Q: Take ribosome maturation factor RimM from Erysipelothrix sp., a protein that helps ribosomes mature. The chosen site is mostly greasy strand, rich in leucine, phenylalanine and proline, but glutamine, serine, arginine and glutamate interrupt it. A binder must cover the greasy surface without stranding those polar groups. What is the starting point?
The target sequence: MTRLKIGTITKTIGLQGVCRVYSNTDFLEERFKKGNHLYLEDGTRLIVEKATFKGIMVHVKFKEINSIEEAEKYRDIDLYVSEDDLHTLKEDEYYFYELKGCAVFENDQKIGIVTEVIESPAQTLLRIENEDQSFLLPFVKAFVMDVDIEGQRINVKLIEGFL
The starting binder, a minibinder of 83 residues: DDDDIQLFAFKDSDGQKLSIYIDPNGNLIIRLGGSNISAKEVKQLGLWPVVLLAIQRGKESDDEAVRKRSKSALKKFKKALNQ

A: The binder meets this surface with strand 1 and helices 2 and 3. Its F10 touches the target's S120 and L125. On helix 2, W48, P49, V50, L52 and L53 cover target residues from L136 to F162, while R57 hydrogen-bonds to the target's Q123. On helix 3, L74 and K78 reach F162. Everything here, poses and outcomes alike, is an in silico prediction taken from a model's interface score, not a measurement.

Q: Start with L53E on helix 2, made together with V66S on helix 3. How does this variant fare?

A: It is strongly disfavored by the calculation, so the parent sequence stays. L53 rests against the target's P138, V140 and F143, whereas V66 has no lasting contact with the target. In the variant, neither new residue is placed with confidence. A charged glutamate probably suits that greasy patch poorly, but the edits come as a pair, so the loss can't be pinned on either one.

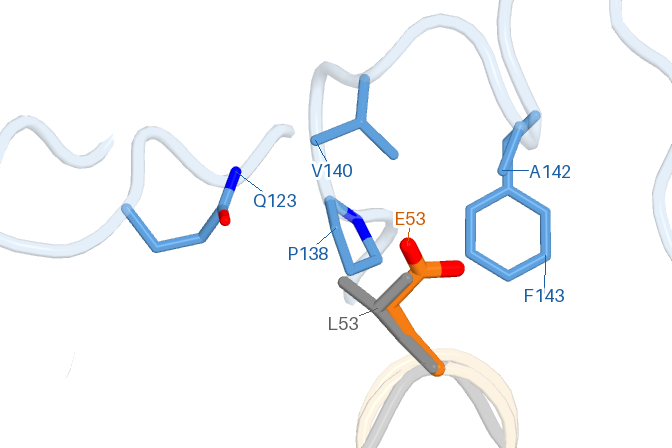
L53E laid onto the earlier design's pose, with the old side chain in gray, the new one in orange and the target's Q123, P138, V140, A142 and F143 in blue. These views use one predicted model apiece and draw its polar contacts as dashes; a bond that most other predictions lack is treated as absent in the text.

Q: Next, F10P, in the binder's strand 1?

A: This edit is predicted to be highly deleterious, and it is not kept. F10 lies against the target's S120 and L125, and the model finds no reliable placement for P10. A likely reason is that proline lacks the broad aromatic ring that phenylalanine offers to L125.

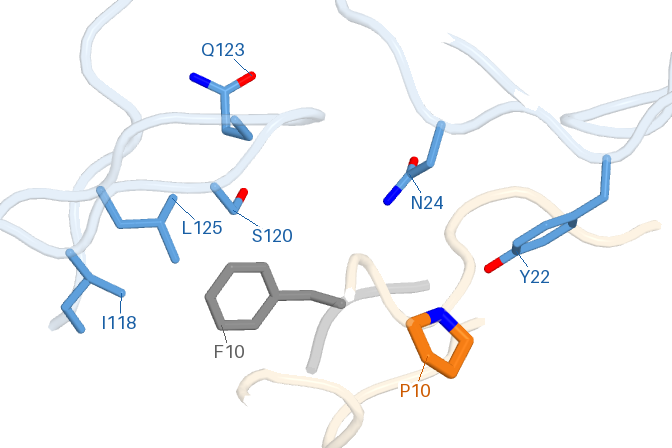
F10P laid onto the earlier design's pose, with the target's Y22, N24, I118, S120, Q123 and L125.

Q: What about N82K, near the end of helix 3?

A: It is predicted to be neutral, and the parent sequence is unchanged. Neither N82 nor K82 holds a lasting contact with the target. The binder's W48 and P49 both pick up the target's F135 in the new model, yet that brings no predicted gain. A side chain that makes no steady contact probably has little to offer here, even with a positive charge.

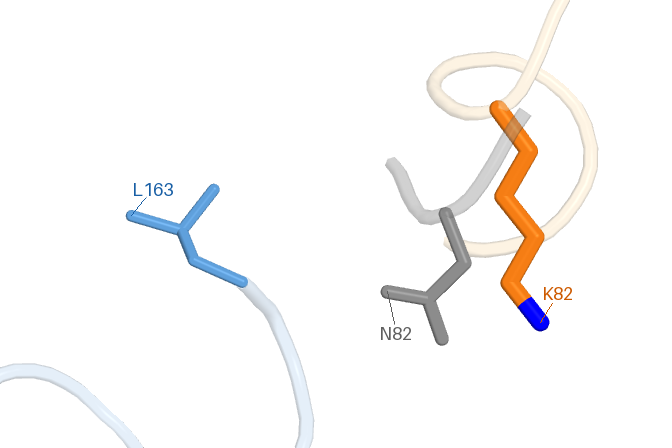
N82K, with the target's L163.

Q: Now two edits together: L52V on helix 2 and L74Y on helix 3?

A: The variant is predicted to bind more weakly, and it is set aside. Both leucines touch the target's F162 in the parent sequence, and neither replacement is confidently placed. Valine is smaller than leucine and may cover less of F162, but nothing here separates its effect from that of Y74.

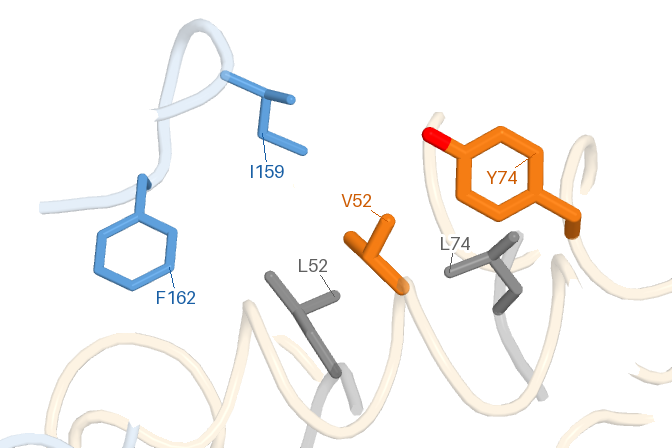
L52V and L74Y, with the target's I159 and F162.

Q: Position 52 again, this time L52Y alone?

A: The modelled interaction gets stronger, and Y52 joins the parent sequence. The contacts explain this only in part. L52 touches the target's F162, while Y52 makes just a glancing contact with F143. Elsewhere, F10 gains L136, S13 gains a hydrogen bond to E116, and P49 reaches F143 as L53 lets go of it. The gain may therefore come from the resettled interface more than from the tyrosine's own contact.

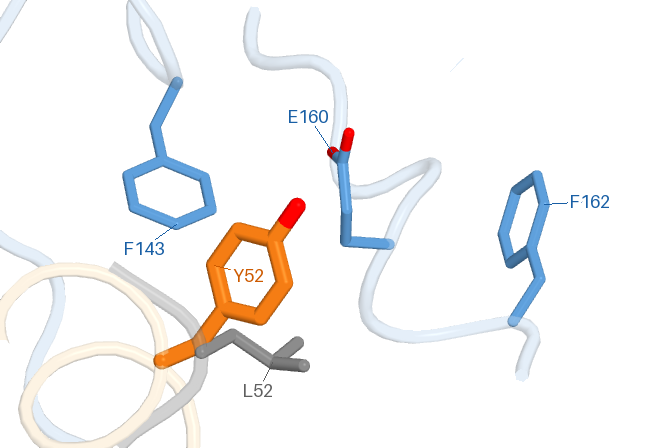
L52Y, with the target's F143, E160 and F162.

Q: With Y52 in place, what does W48I do at the start of helix 2?

A: It is favored by the calculation, and I48 is carried forward. W48 touches the target's L158; I48 touches F162 instead, and the neighboring P49 now reaches F162 too. In exchange, P49 loses F143 and V50 loses P138. The smaller isoleucine may simply let this end of the helix settle better against F162.

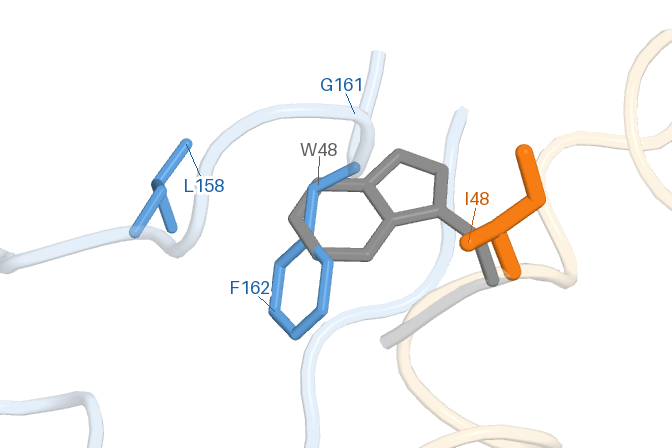
W48I, with the target's L158, G161 and F162.

Q: Then L53A, further along the same helix?

A: Affinity is expected to fall sharply, so L53 stays. In the current parent sequence L53 lies against the target's Q123 and P138, and A53 has no confident placement. Alanine is greasy but short, which suggests that this position needs bulk to cover the surface as well as a nonpolar character.

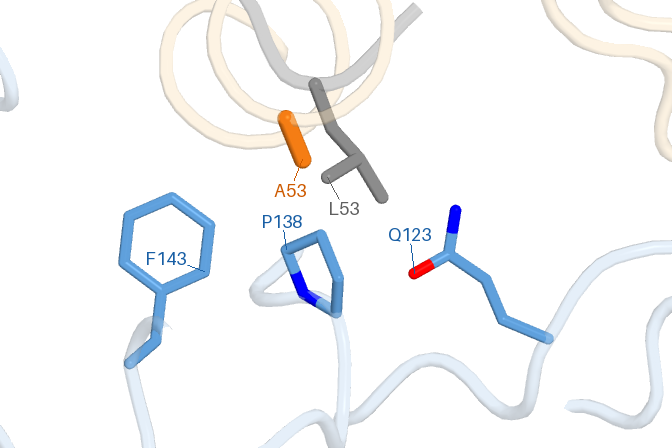
L53A, with the target's Q123, P138 and F143.

Q: What of L32K in strand 3, combined with L81M in helix 3?

A: The pair is predicted to bind much more tightly, and both edits enter the parent sequence. The contacts don't explain why. None of the four side chains, old or new, holds a lasting contact with the target. Elsewhere, V50 regains P138 while L47 loses L136, a modest trade beside so large a predicted gain. The effect may be indirect, and the two edits are never tested apart.

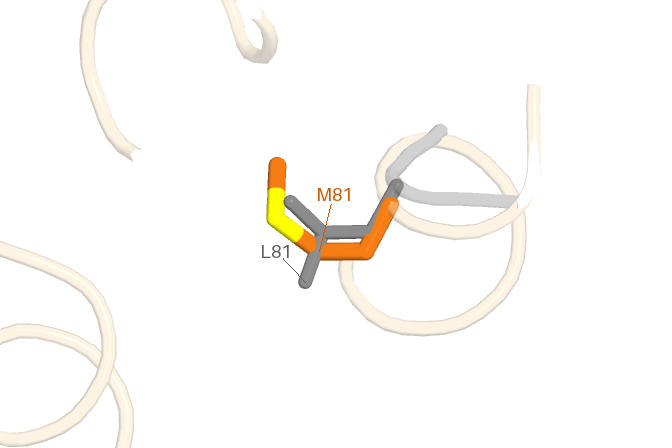
L81M, with the old binder laid onto the new pose and no target residue close enough to be drawn.

Q: Return to position 53 with L53F?

A: The variant is predicted to bind more weakly, and L53 is retained. L53 touches the target's Q123, P138 and V140. F53 keeps all three and adds F143, so the contact list alone would suggest the opposite result. One possibility is that the larger ring fits less comfortably in this space, though the contacts don't show it.

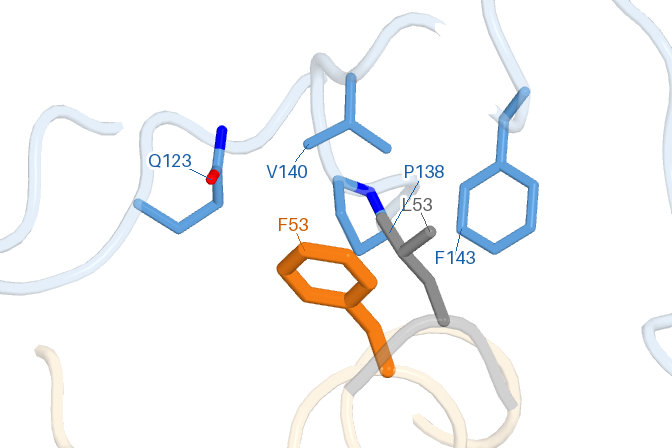
L53F, with the target's Q123, P138, V140 and F143.

Q: D2P in the loop at the binder's start, together with I22V in strand 2?

A: As a pair they are predicted to be neutral, and the parent sequence stands. Neither position has a lasting contact with the target before or after. That probably explains the flat result, since both edits leave the listed interface as it was.

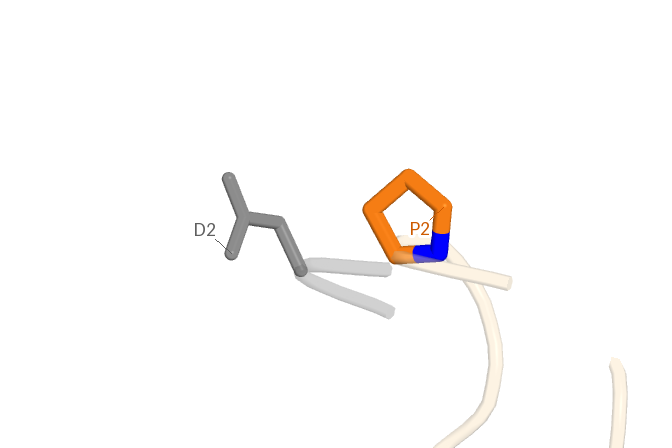
D2P, with no target residue close enough to be drawn.

Q: G34D, in a loop?

A: The calculation sees essentially no change, and G34 remains. The edit adds a negative charge, but neither G34 nor D34 holds a lasting contact with the target. The new charge probably has no close partner there, favorable or unfavorable.

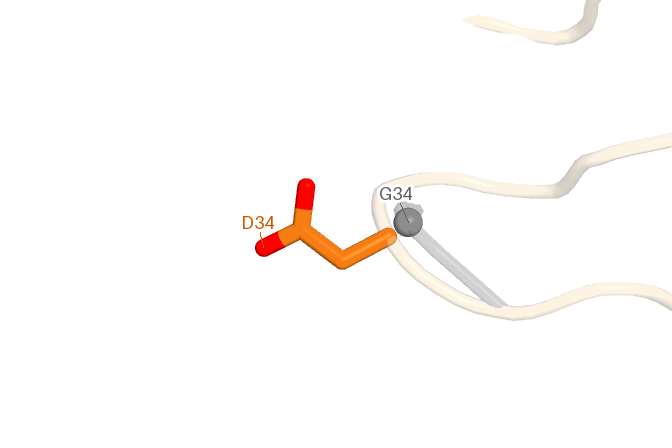
G34D, with the old binder laid onto the new pose and no target residue close enough to be drawn.

Q: And Q16I in strand 2, which swaps a polar side chain for a greasy one?

A: Predicted affinity is about the same, so Q16 stays. Neither residue has a lasting contact with the target. Greasy character probably helps only where it can meet the target's surface, and I16 doesn't.

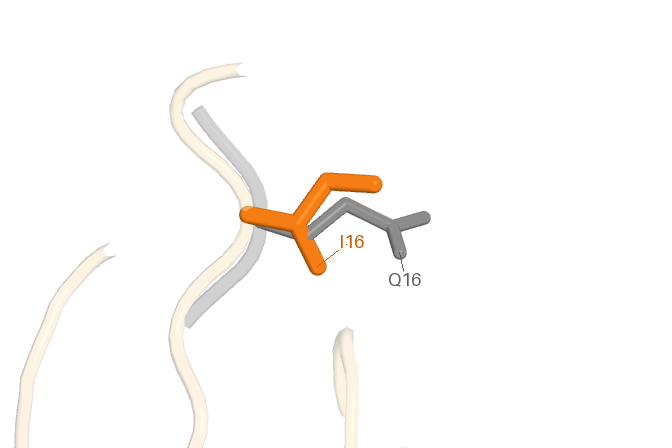
Q16I, with the old binder laid onto the new pose and no target residue close enough to be drawn.

Q: Consider F10M in strand 1 with R57H in helix 2?

A: The pair is predicted to be severely deleterious, and neither edit is kept. By now F10 touches four target residues, F27, I118, L125 and L136, while R57 hydrogen-bonds to the target's Q123. Neither M10 nor H57 is placed with confidence. Methionine is greasy but not aromatic, and histidine is shorter than arginine; either difference could matter, and this variant can't say which does.

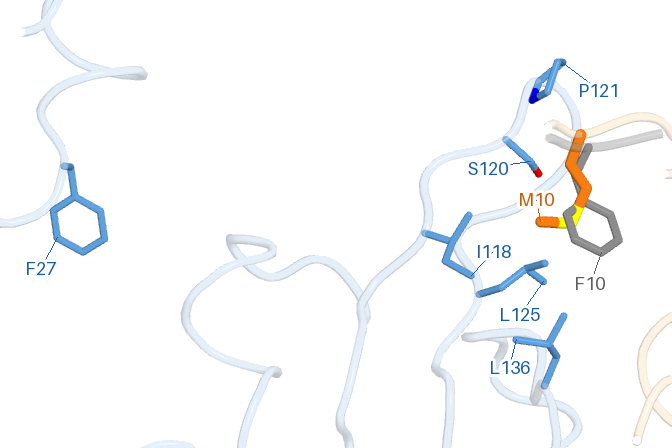
F10M, with the target's F27, I118, S120, P121, L125 and L136.

Q: Then F10L, on its own?

A: The modelled interaction gets far weaker, and F10 stays. Of the four target residues that F10 touches, L10 keeps only L125, losing F27, I118 and L136. Leucine is greasy too, so the likely shortfall is the size and aromatic surface of the phenylalanine ring.

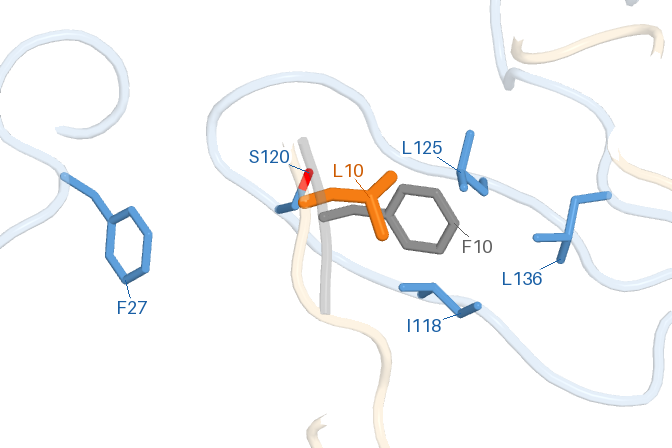
F10L, with the target's F27, I118, S120, L125 and L136.

Q: A9K in strand 1 with K17L in strand 2?

A: Together they are predicted to be neutral, and the parent sequence is kept. A9 touches the target's F27, and K17 only grazes it; K9 and L17 hold no lasting contact. Meanwhile the binder's D12 gains a salt bridge with the target's R127. That new charge pairing may offset the lost contact with F27, though the prediction doesn't isolate either effect.

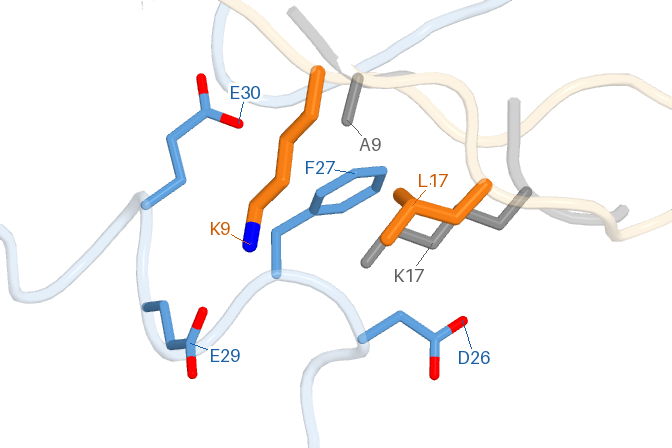
A9K and K17L, with the target's D26, F27, E29 and E30.

Q: F10E, which puts a charge in strand 1?

A: It is very strongly disfavored by the calculation, so F10 remains. E10 does find polar partners, with hydrogen bonds to the target's S120 and to the backbone of A122. It gives up F27, I118, L125 and L136, however, and nearby F8 loses A122 and Q123 while P49 loses L136. The new hydrogen bonds probably can't repay a charged group for replacing a greasy ring here.

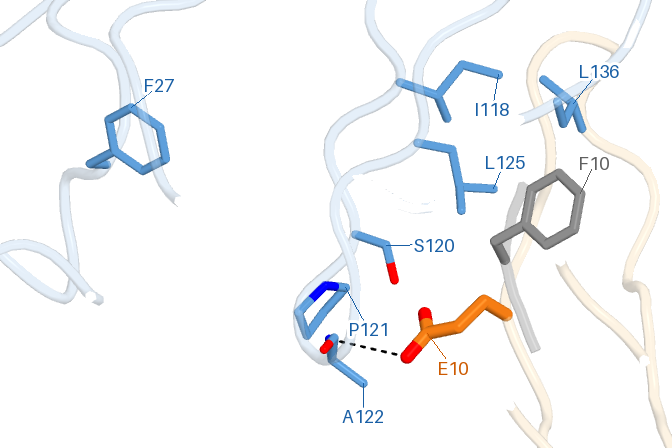
F10E, with the target's F27, I118, S120, P121, A122, L125 and L136.

Q: And I48W, which restores the original tryptophan on helix 2?

A: It is predicted to bind more weakly, and I48 is kept. I48 touches only the target's F162, while W48 touches L158, I159 and F162. Even so, the binder's Y52 loses F143. The bulky tryptophan may disturb its neighbors more than its added contacts are worth.

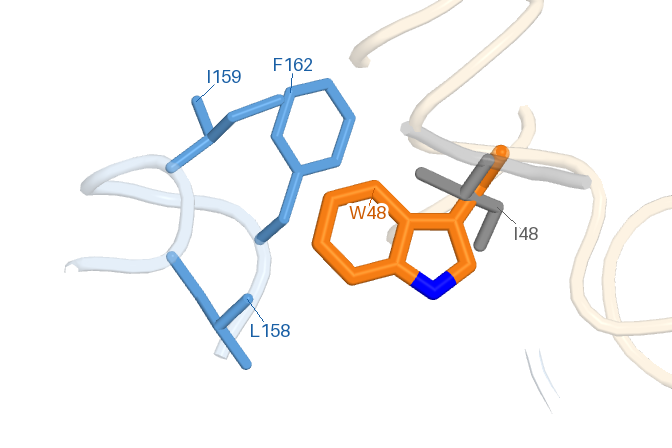
I48W, with the old binder laid onto the new pose and the target's L158, I159 and F162.

Q: Which sequence comes out best overall?

A: The best is the parent sequence carrying L52Y, W48I, L32K and L81M, which is predicted to bind far more tightly than the starting binder.
The final binder: DDDDIQLFAFKDSDGQKLSIYIDPNGNLIIRKGGSNISAKEVKQLGLIPVVYLAIQRGKESDDEAVRKRSKSALKKFKKAMNQ

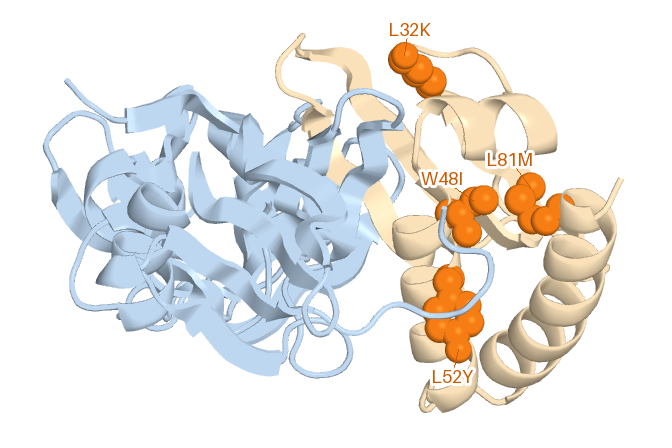
The whole final complex, with the target in pale blue, the binder in pale orange and the side chains that differ from the start as orange spheres.

Q: So what does this target want from a binder?

A: The predictions favor a large aromatic side chain at position 10, set among the target's F27, I118, L125 and L136. Proline, leucine and glutamate each fare far worse there alone, as does methionine alongside R57H. Position 53 favors leucine, against Q123, P138 and V140: alanine is much worse and phenylalanine worse, while glutamate fails only in a pair.

Near F162, isoleucine is preferred to tryptophan at position 48 in both directions of the swap. At position 52, tyrosine is preferred to leucine, and in the final model it touches F143, I159 and F162. Valine there remains unresolved, because it is tried only with L74Y.

Polar groups help to frame this greasy core. In the final model K11 forms a salt bridge with the target's D26, S13 hydrogen-bonds to E116, and R57 hydrogen-bonds to Q123. None of the three is tested alone, so their worth is unproven.

What to avoid is a charge or a shortened side chain at position 10, lost bulk at position 53, and the assumption that more contacts mean tighter predicted binding: F53 and W48 both add contacts and fare worse. Edits away from the interface are mostly neutral, yet L32K with L81M brings a large, unexplained predicted gain, so distant positions still merit testing.